The target is the B30.2/SPRY domain of human E3 ubiquitin-protein ligase TRIM68.

Target sequence: LKTDCRVLGLREILKTYAADVRLDPDTAYSRLIVSEDRKRVHYGDTNQKLPDNPERFYRYNIVLGSQCISSGRHYWEVEVGDRSEWGLGVCKQNVDRKEVVYLSPHYGFWVIRLRKGNEYRAGTDEYPILSLPVPPRRVGIFVDYEAHDISFYNVTDCGSHIFTFPRYPFPGRLLPYFSPCYSIGTNNTAPLAICSL

Starting nanobody, numbered sequentially along its chain: DVQLVESGGGLVQAGGSLRLSCAASGFTVGDYYTYWGRQAPGKGREWVSFIFRGDDSAAYASSVKGRFTISRDNAKNTLYLQMNNLKPEDTALYYCAKLVLTPSGATVSWGQGTQVTVSS

Backbone model:
Amino acid sequence: LKTDCRVLGLREILKTYAADVRLDPDTAYSRLIVSEDRKRVHYGDTNQKLPDNPERFYRYNIVLGSQCISSGRHYWEVEVGDRSEWGLGVCKQNVDRKEVVYLSPHYGFWVIRLRKGNEYRAGTDEYPILSLPVPPRRVGIFVDYEAHDISFYNVTDCGSHIFTFPRYPFPGRLLPYFSPCYSIGTNNTAPLAICSL
Amino acid sequence: DVQLVESGGGLVQAGGSLRLSCAASGFTVGDYYTYWGRQAPGKGREWVSFIFRGDDSAAYASSVKGRFTISRDNAKNTLYLQMNNLKPEDTALYYCAKLVLTPSGATVSWGQGTQVTVSS
Repeated sequence: LKTDCRVLGLREILKTYAADVRLDPDTAYSRLIVSEDRKRVHYGDTNQKLPDNPERFYRYNIVLGSQCISSGRHYWEVEVGDRSEWGLGVCKQNVDRKEVVYLSPHYGFWVIRLRKGNEYRAGTDEYPILSLPVPPRRVGIFVDYEAHDISFYNVTDCGSHIFTFPRYPFPGRLLPYFSPCYSIGTNNTAPLAICSL
Repeated sequence: DVQLVESGGGLVQAGGSLRLSCAASGFTVGDYYTYWGRQAPGKGREWVSFIFRGDDSAAYASSVKGRFTISRDNAKNTLYLQMNNLKPEDTALYYCAKLVLTPSGATVSWGQGTQVTVSS
């Protein structure tokens, strides 16, 4: 038996399930700037006065995708560049928009995060640190709704696997999740960008 | 104690057919993503065909699409590759593989392979 950690061709297979993901500005925290084409988001420093929609995140730097996932397989890629902080994944459609307590599947979130420029974590109850030998600049997200699979790939490292959540029954429709976090330093100013596949 | 044992290779004329088998032990083949890869002499490894866990959905490399069919028999714990309309460029060592994607990481395990030679 021979073992190799490389997964030949997996990204090419997943790309056949490419989803046309667009950001939904109506869900965006009030300081997040969503581009005209709905593909890019960054943290702005302006005091925007936006309508207080029920779907808008109130306290945290989050914006959701507009495509509801309720069946099938979906794949998208996000350019994270050299950002020092970000969060990516999916969440259930009816998550609490005002008082987000924990970013874990129990609360309807399936996300991975970069913190402090070098600390990658998965949003499970254990909140494990992820060891990524090659820092990702582009991340792939894959959902297989019927198999209850959500997985993440480092496109920068030839599509190497980052993390797969334990199988957890989905409580309904899912939405893509994006958090550019704060842009406090000069190196965290580039937007999160949904890639064309 | 994971094992993958490929069989069914051999010499065949162009236009012919072969059926490869991959007997799996130490795991249940239907619980994992599994696939066939190949390596031609002097070439790198390439993927051939992939089968999803759960619903038997399959993917194929463009060079074999329409000619090759991957399938799985859970009762025999065996993965198959039906190869039709074989061409000399299909000559290669064919491997089956198990892909493990868990919170603790990703690994690929494969067997020693079975040789397919297509004569013109």

Every structure and every effect on binding described here is a computational prediction, not a measurement.

## Trial 1: Two CDR3 leucines

The L99->V/L101->W variant, modelled in complex with the target, is seemingly a far weaker binder than the starting design. Originally, L99 rests against target V7 and L101 against target H161 and T164. With one leucine shortened and the other replaced by a bulky indole, the nanobody cannot be placed reliably. Either mutation could spoil the fit, and the starting design remains the incumbent.

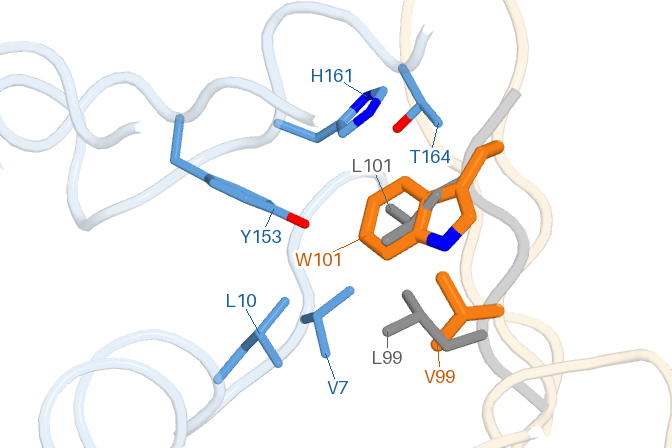
L99->V/L101->W, with old side chains in gray, new ones in orange, and target V7, L10, Y153, H161 and T164 in blue. These views use one predicted model apiece and draw its polar contacts as dashes; the discussion ignores those that don't recur across predictions.

## Trial 2: Positions 101 and 103

Bottom line on L101->E/P103->L: far poorer predicted binding. Glutamate puts a charge where leucine covers target H161 and T164, while position 103 loses the rigid proline ring that lies against target F163 and P166. No dependable complex emerges, so a buried charge and a looser loop are only possible causes. Neither mutation is kept.

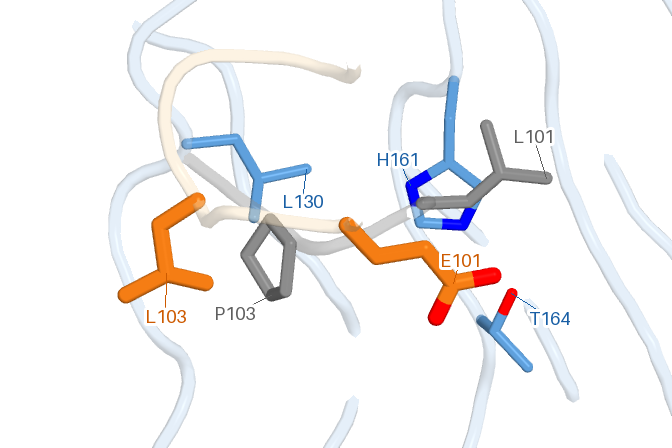
L101->E/P103->L near target L130, H161 and T164, with the old binder laid onto the new pose.

## Trial 3: Tyrosines at 53 and 108

Variant R53->Y/V108->Y gives roughly unchanged predicted affinity. Y53 gives up arginine's salt bridge to target D149, but still touches A147 and replaces a like-charge encounter with target R167 by a hydrogen bond. Y108 leans on target K2, T3 and L8, a stretch valine only grazes, and binder W47 gains a backbone hydrogen bond with target V7. Gains and losses may cancel, and the incumbent stays.

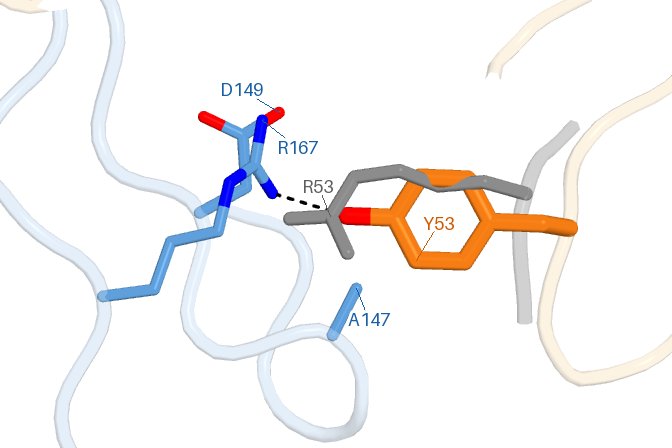
R53->Y beside target A147, D149 and R167.

## Trial 4: Positions 52 and 102

Modelled with the target, the F52->L/T102->H variant appears to be a weaker binder and is dropped. L52 reaches target I13, Y17 and R73 as phenylalanine does, and H102 is as peripheral as threonine. However, the binder loses several other contacts, including W47 against target I13 and the hydrogen bond from S57 to target R73. The flat ring may seat CDR2 better, though histidine could share the blame.

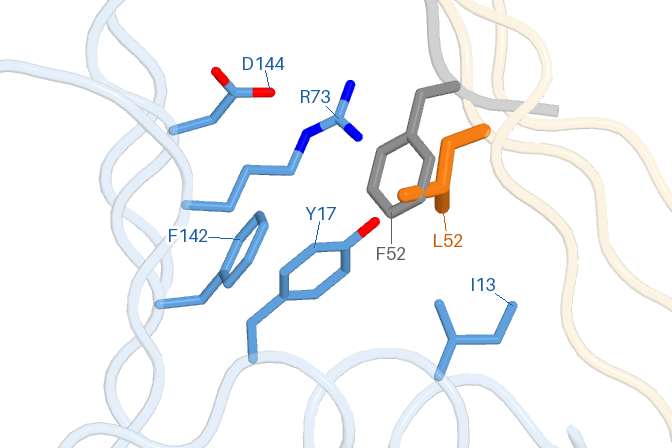
F52->L among target I13, Y17, R73, F142 and D144.

## Trial 5: Aromatics in CDR2

The bottom line on F52->Y/A59->F is much poorer predicted binding, so the incumbent holds. Both original residues touch target I13, and F52 also meets target Y17 and R73. Adding a hydroxyl and a whole phenyl ring may overcrowd this patch, but the variant yields no trustworthy arrangement in which to check.

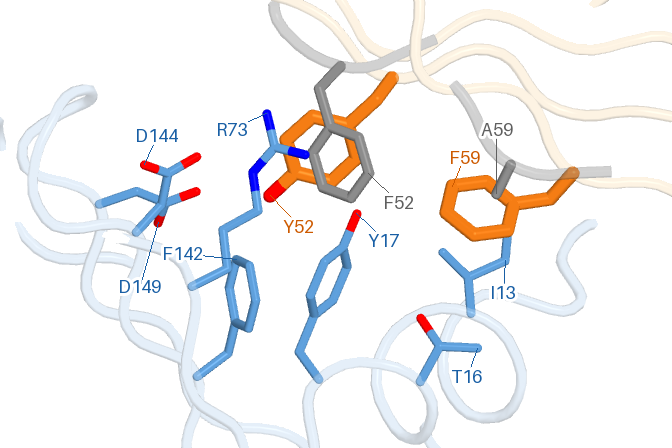
F52->Y/A59->F with target I13, T16, Y17, R73 and F142.

## Trial 6: Positions 105 and 108

Variant G105->Q/V108->Y brings a predicted loss of affinity and is set aside. Q105, like the glycine before it, only skims the target, and Y108 settles against target L8. Binder F52 gains target F142, but both F52 and A59 leave target I13, a shift that may explain the loss. Y108 also appears in the neutral trial 3, so it cannot be singled out.

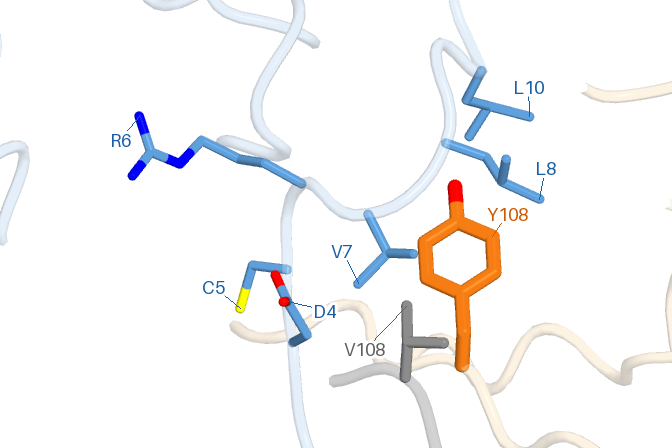
V108->Y beside target D4 through L8, and L10.

## Trial 7: Positions 52 and 103

The F52->W/P103->L variant looks like a far weaker binder when modelled, and is discarded. It alters two hydrophobic contacts at once: F52 on target I13, Y17 and R73, and P103 on target F163 and P166. The indole may be too large or the proline may be missed, but the docking is too uncertain to tell.

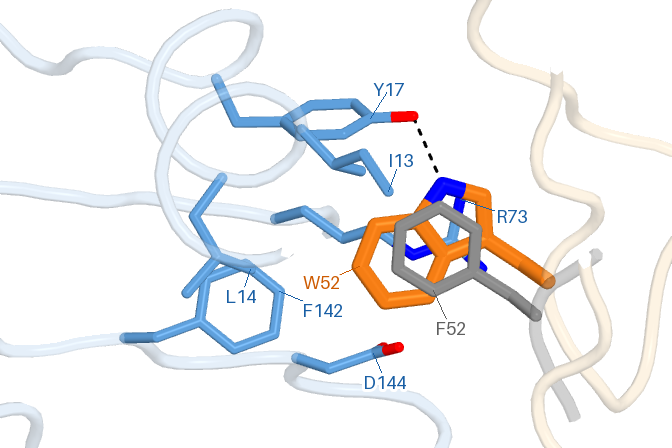
F52->W among target I13, L14, Y17, R73 and F142.

## Trial 8: Glycine at 101

Bottom line on L101->G: far poorer computed binding, leaving the incumbent in place. Glycine removes the side chain that covers target H161 and T164, and no convincing binding mode remains. This single mutation shows that the prediction depends on position 101, probably through leucine's packing, its less flexible backbone, or both.

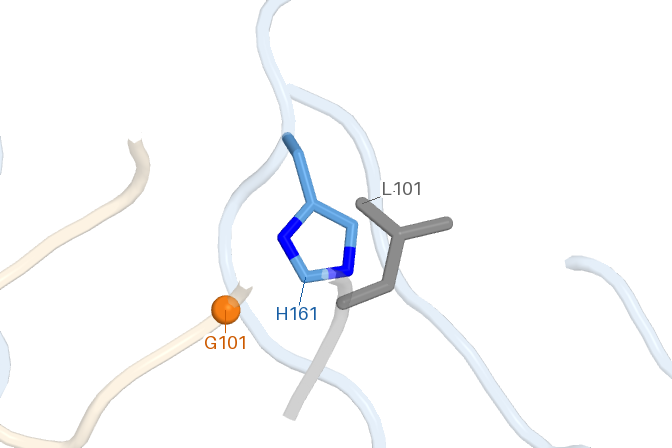
L101->G near target H161, with the old binder superimposed on the new pose.

## Trial 9: Positions 54 and 57

Variant G54->V/S57->G gives a slight predicted gain in affinity. Valine reaches target E146 and A147, where glycine makes no lasting contact. G57 gives up serine's hydrogen bond to target R73, while binder F52 picks up target F142. The added packing plausibly just outweighs the lost bond. Both mutations enter the new incumbent.

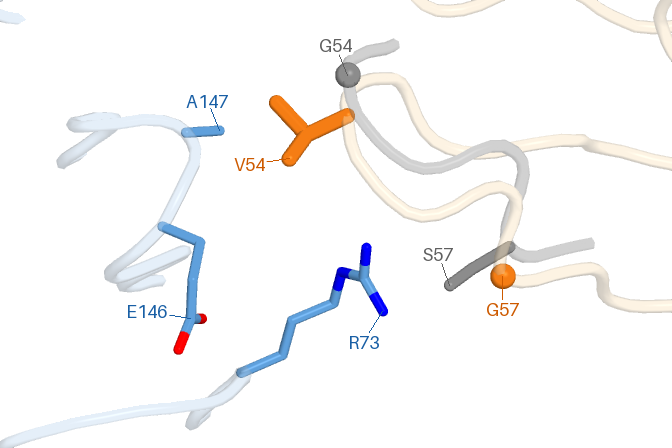
G54->V/S57->G with target R73, E146 and A147.

## Trial 10: Positions 54 and 108

In the modelled complex, the V54->G/V108->I variant seems little different as a binder. Returning to glycine forfeits the contact with target E146 and A147. Where V108 only brushes target K2, I108 rests on target V7 and forms backbone hydrogen bonds with T3 and D4. One site may compensate for the other, and the incumbent keeps both valines.

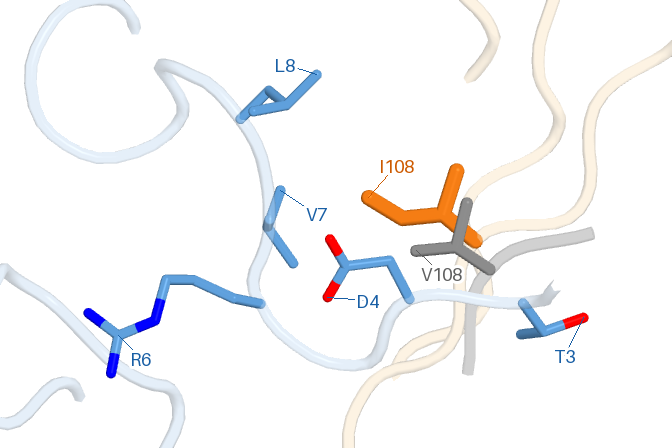
V108->I alongside target T3, D4, R6, V7 and L8.

## Trial 11: Positions 33 and 103

For Y33->H/P103->L, the bottom line is poorer predicted binding. Tyrosine hydrogen-bonds to target D144 and D149, whereas the shorter histidine hardly reaches D149. L103 keeps target F163 but trades P166 for P128, and binder L101 slips off target T164. Either mutation could be responsible, and neither is carried forward.

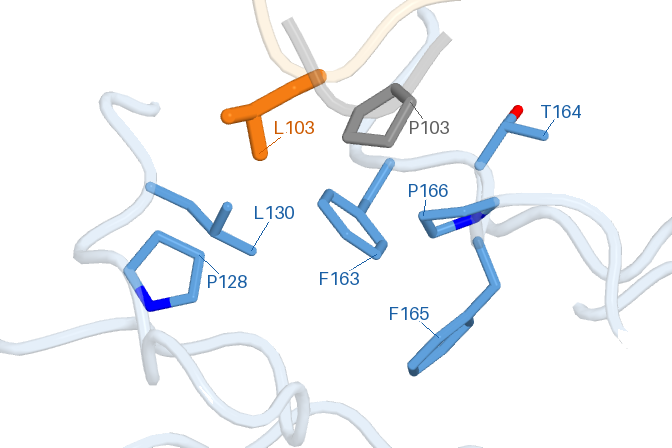
P103->L with target P128, L130 and F163 through P166.

## Trial 12: Serine at 102

Variant T102->S delivers a predicted affinity gain and becomes the incumbent. Serine lacks threonine's methyl group, yet both make only glancing contact with target H161 and T164, so the local contacts do not explain the result. Elsewhere, binder R45 gains a salt bridge to target D4, perhaps because an unbranched residue lets CDR3 settle differently.

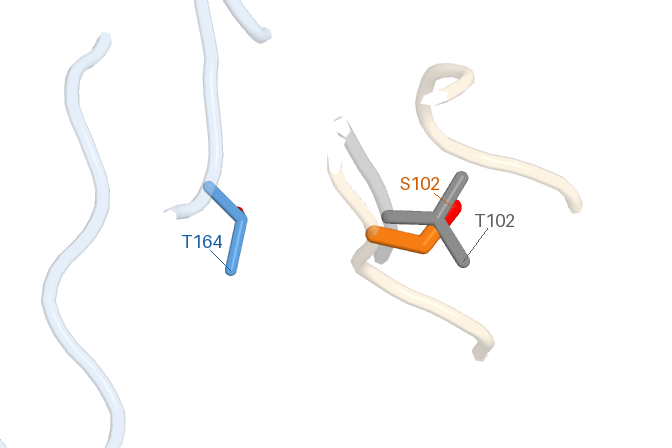
T102->S next to target T164.

## Trial 13: Positions 54 and 102

The V54->G/S102->T variant, modelled on the target, is seemingly a much weaker binder. G54 again loses target E146 and A147, while position 102 stays marginal. The salt bridge from binder R45 to target D4 disappears, and binder Y33 loses contacts with target D144 and D149. Undoing trial 12 probably explains part of the drop, and its size suggests that valine contributes too. V54 and S102 stay.

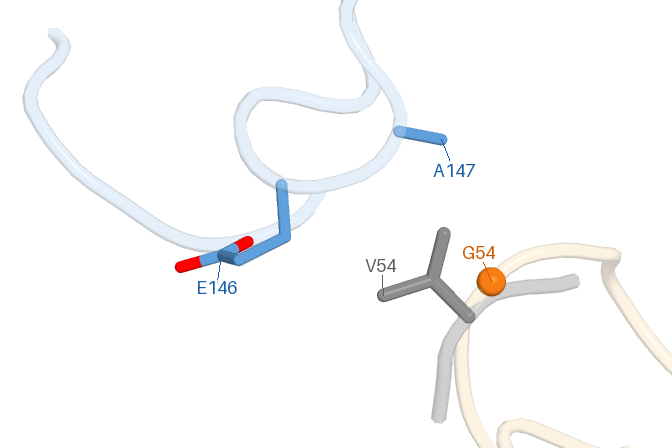
V54->G beside target E146 and A147.

## Trial 14: Positions 102 and 103

Bottom line on S102->M/P103->Y: binding is expected to be poorer. Methionine, like serine, scarcely engages the target. Y103 retains target P166 and adds a backbone hydrogen bond with T164, but no longer lies on F163. Despite further new backbone bonds from CDR3, binder Y33 and R53 lose contacts around target D144, A147 and D149, suggesting that the bulkier loop disturbs its neighbours. The incumbent stands.

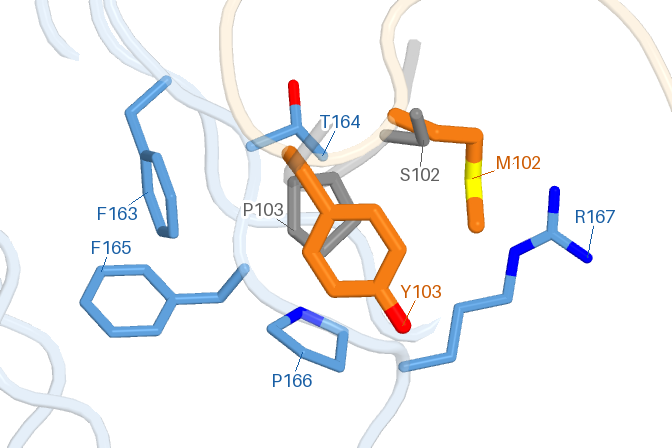
S102->M/P103->Y along target F163 through R167.

## Trial 15: Aspartate at 100

Variant V100->D shows a predicted affinity loss, so valine is retained. Neither residue contacts the target consistently, which points to an indirect effect. A charge in place of a hydrophobic side chain may reshape CDR3: the loop makes some new contacts, while binder Y33 loses its hydrogen bond to target D144 and its packing against D149.

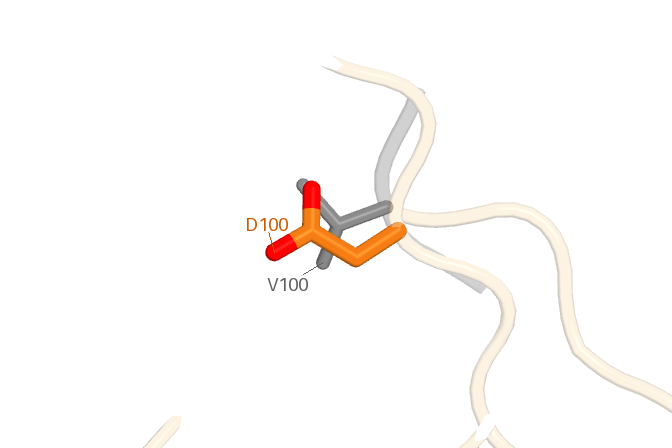
V100->D, with no target residue close enough to be drawn.

## Trial 16: Positions 34 and 56

The T34->M/D56->G variant, modelled in the complex, is seemingly a stronger binder and becomes the incumbent. Neither position has a persistent target contact before or after. Binder W47 gains a hydrogen bond to target E12 and L101 a backbone hydrogen bond to target R167, while R45 releases target D4 and V54 leaves target E146. Methionine may improve internal packing, or glycine may ease the CDR2 turn, but their contributions cannot be separated.

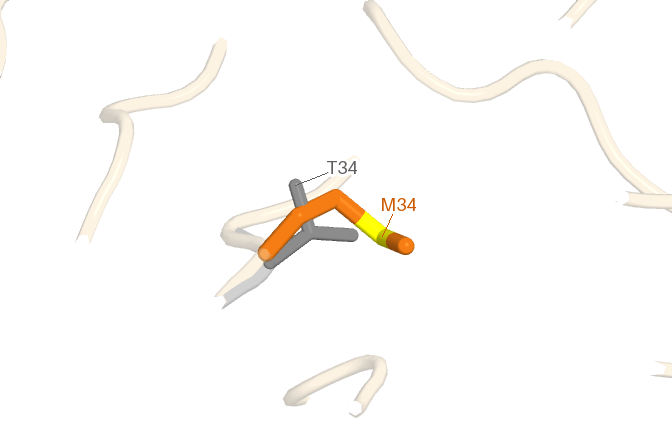
T34->M, with no target residue near enough to show.

## Trial 17: Positions 33 and 53

Bottom line on Y33->R/R53->Q: predicted binding is essentially unaffected. R33 replaces tyrosine's hydrogen bond to target D149 with a salt bridge, and also hydrogen-bonds to target Y153. Q53 still touches target A147 but loses arginine's bridge to D149 and its closeness to the like-charged R167. The positive partner for D149 apparently can come from either loop. The incumbent is unchanged.

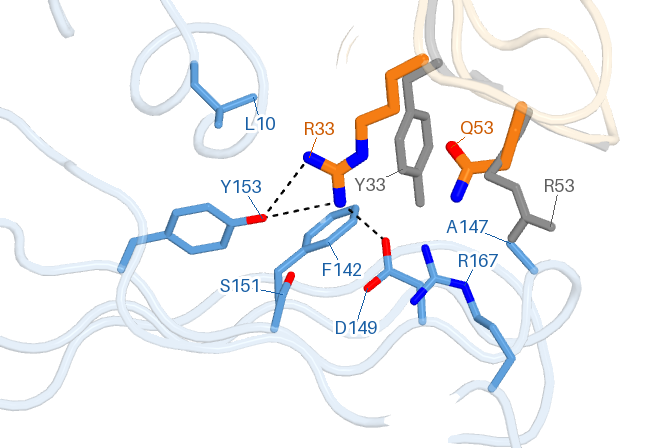
Y33->R/R53->Q with target A147, D149, Y153 and R167.

## The resulting design

The best design is the incumbent from trial 16, carrying T34->M/G54->V/D56->G/S57->G/T102->S. It is predicted to bind far better than the starting nanobody, and its interface is modelled with confidence.

Final sequence: DVQLVESGGGLVQAGGSLRLSCAASGFTVGDYYMYWGRQAPGKGREWVSFIFRVDGGAAYASSVKGRFTISRDNAKNTLYLQMNNLKPEDTALYYCAKLVLSPSGATVSWGQGTQVTVSS

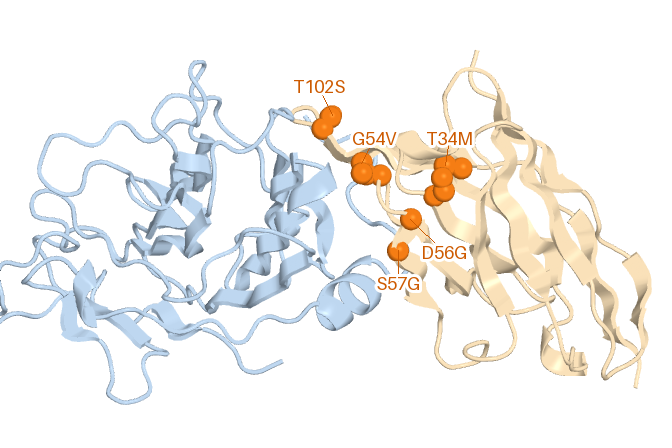
The whole final complex, with the target in pale blue, the binder in pale orange and the side chains that differ from the start as orange spheres.

## What this target wants

The predictions favor hydrophobic cover for target V7, L8, L10 and I13, supplied by binder W47, F50, A59, L99 and W110. Next to these, F52 sits among target I13, L14, Y17, R73 and F142. Phenylalanine is the safest choice there, since variants with leucine, tyrosine or tryptophan all fare worse, although each carries a second mutation.

In CDR3, they favor L101 against target H161 and T164, and P103 against target F163 and P166. Every replacement at either position accompanies a predicted loss, but only position 101 is tested alone.

The preferred polar contacts are an acidic residue, binder D55, for target R73, and hydrogen-bonding or positive partners for target D149. Binder Y33 with R53 serves about as well as R33 with Q53. Nearby, a small hydrophobic residue at binder position 54 appears useful against target A147.

The clearer predicted gains come from positions with little or no target contact: serine at 102, and methionine at 34 together with glycine at 56. The predictions thus favor keeping the main contact residues and tuning the loops around them. They argue against aspartate at 100, removing the side chain at 101, and adding bulk at 52 and 59 together or at 102 and 103 together.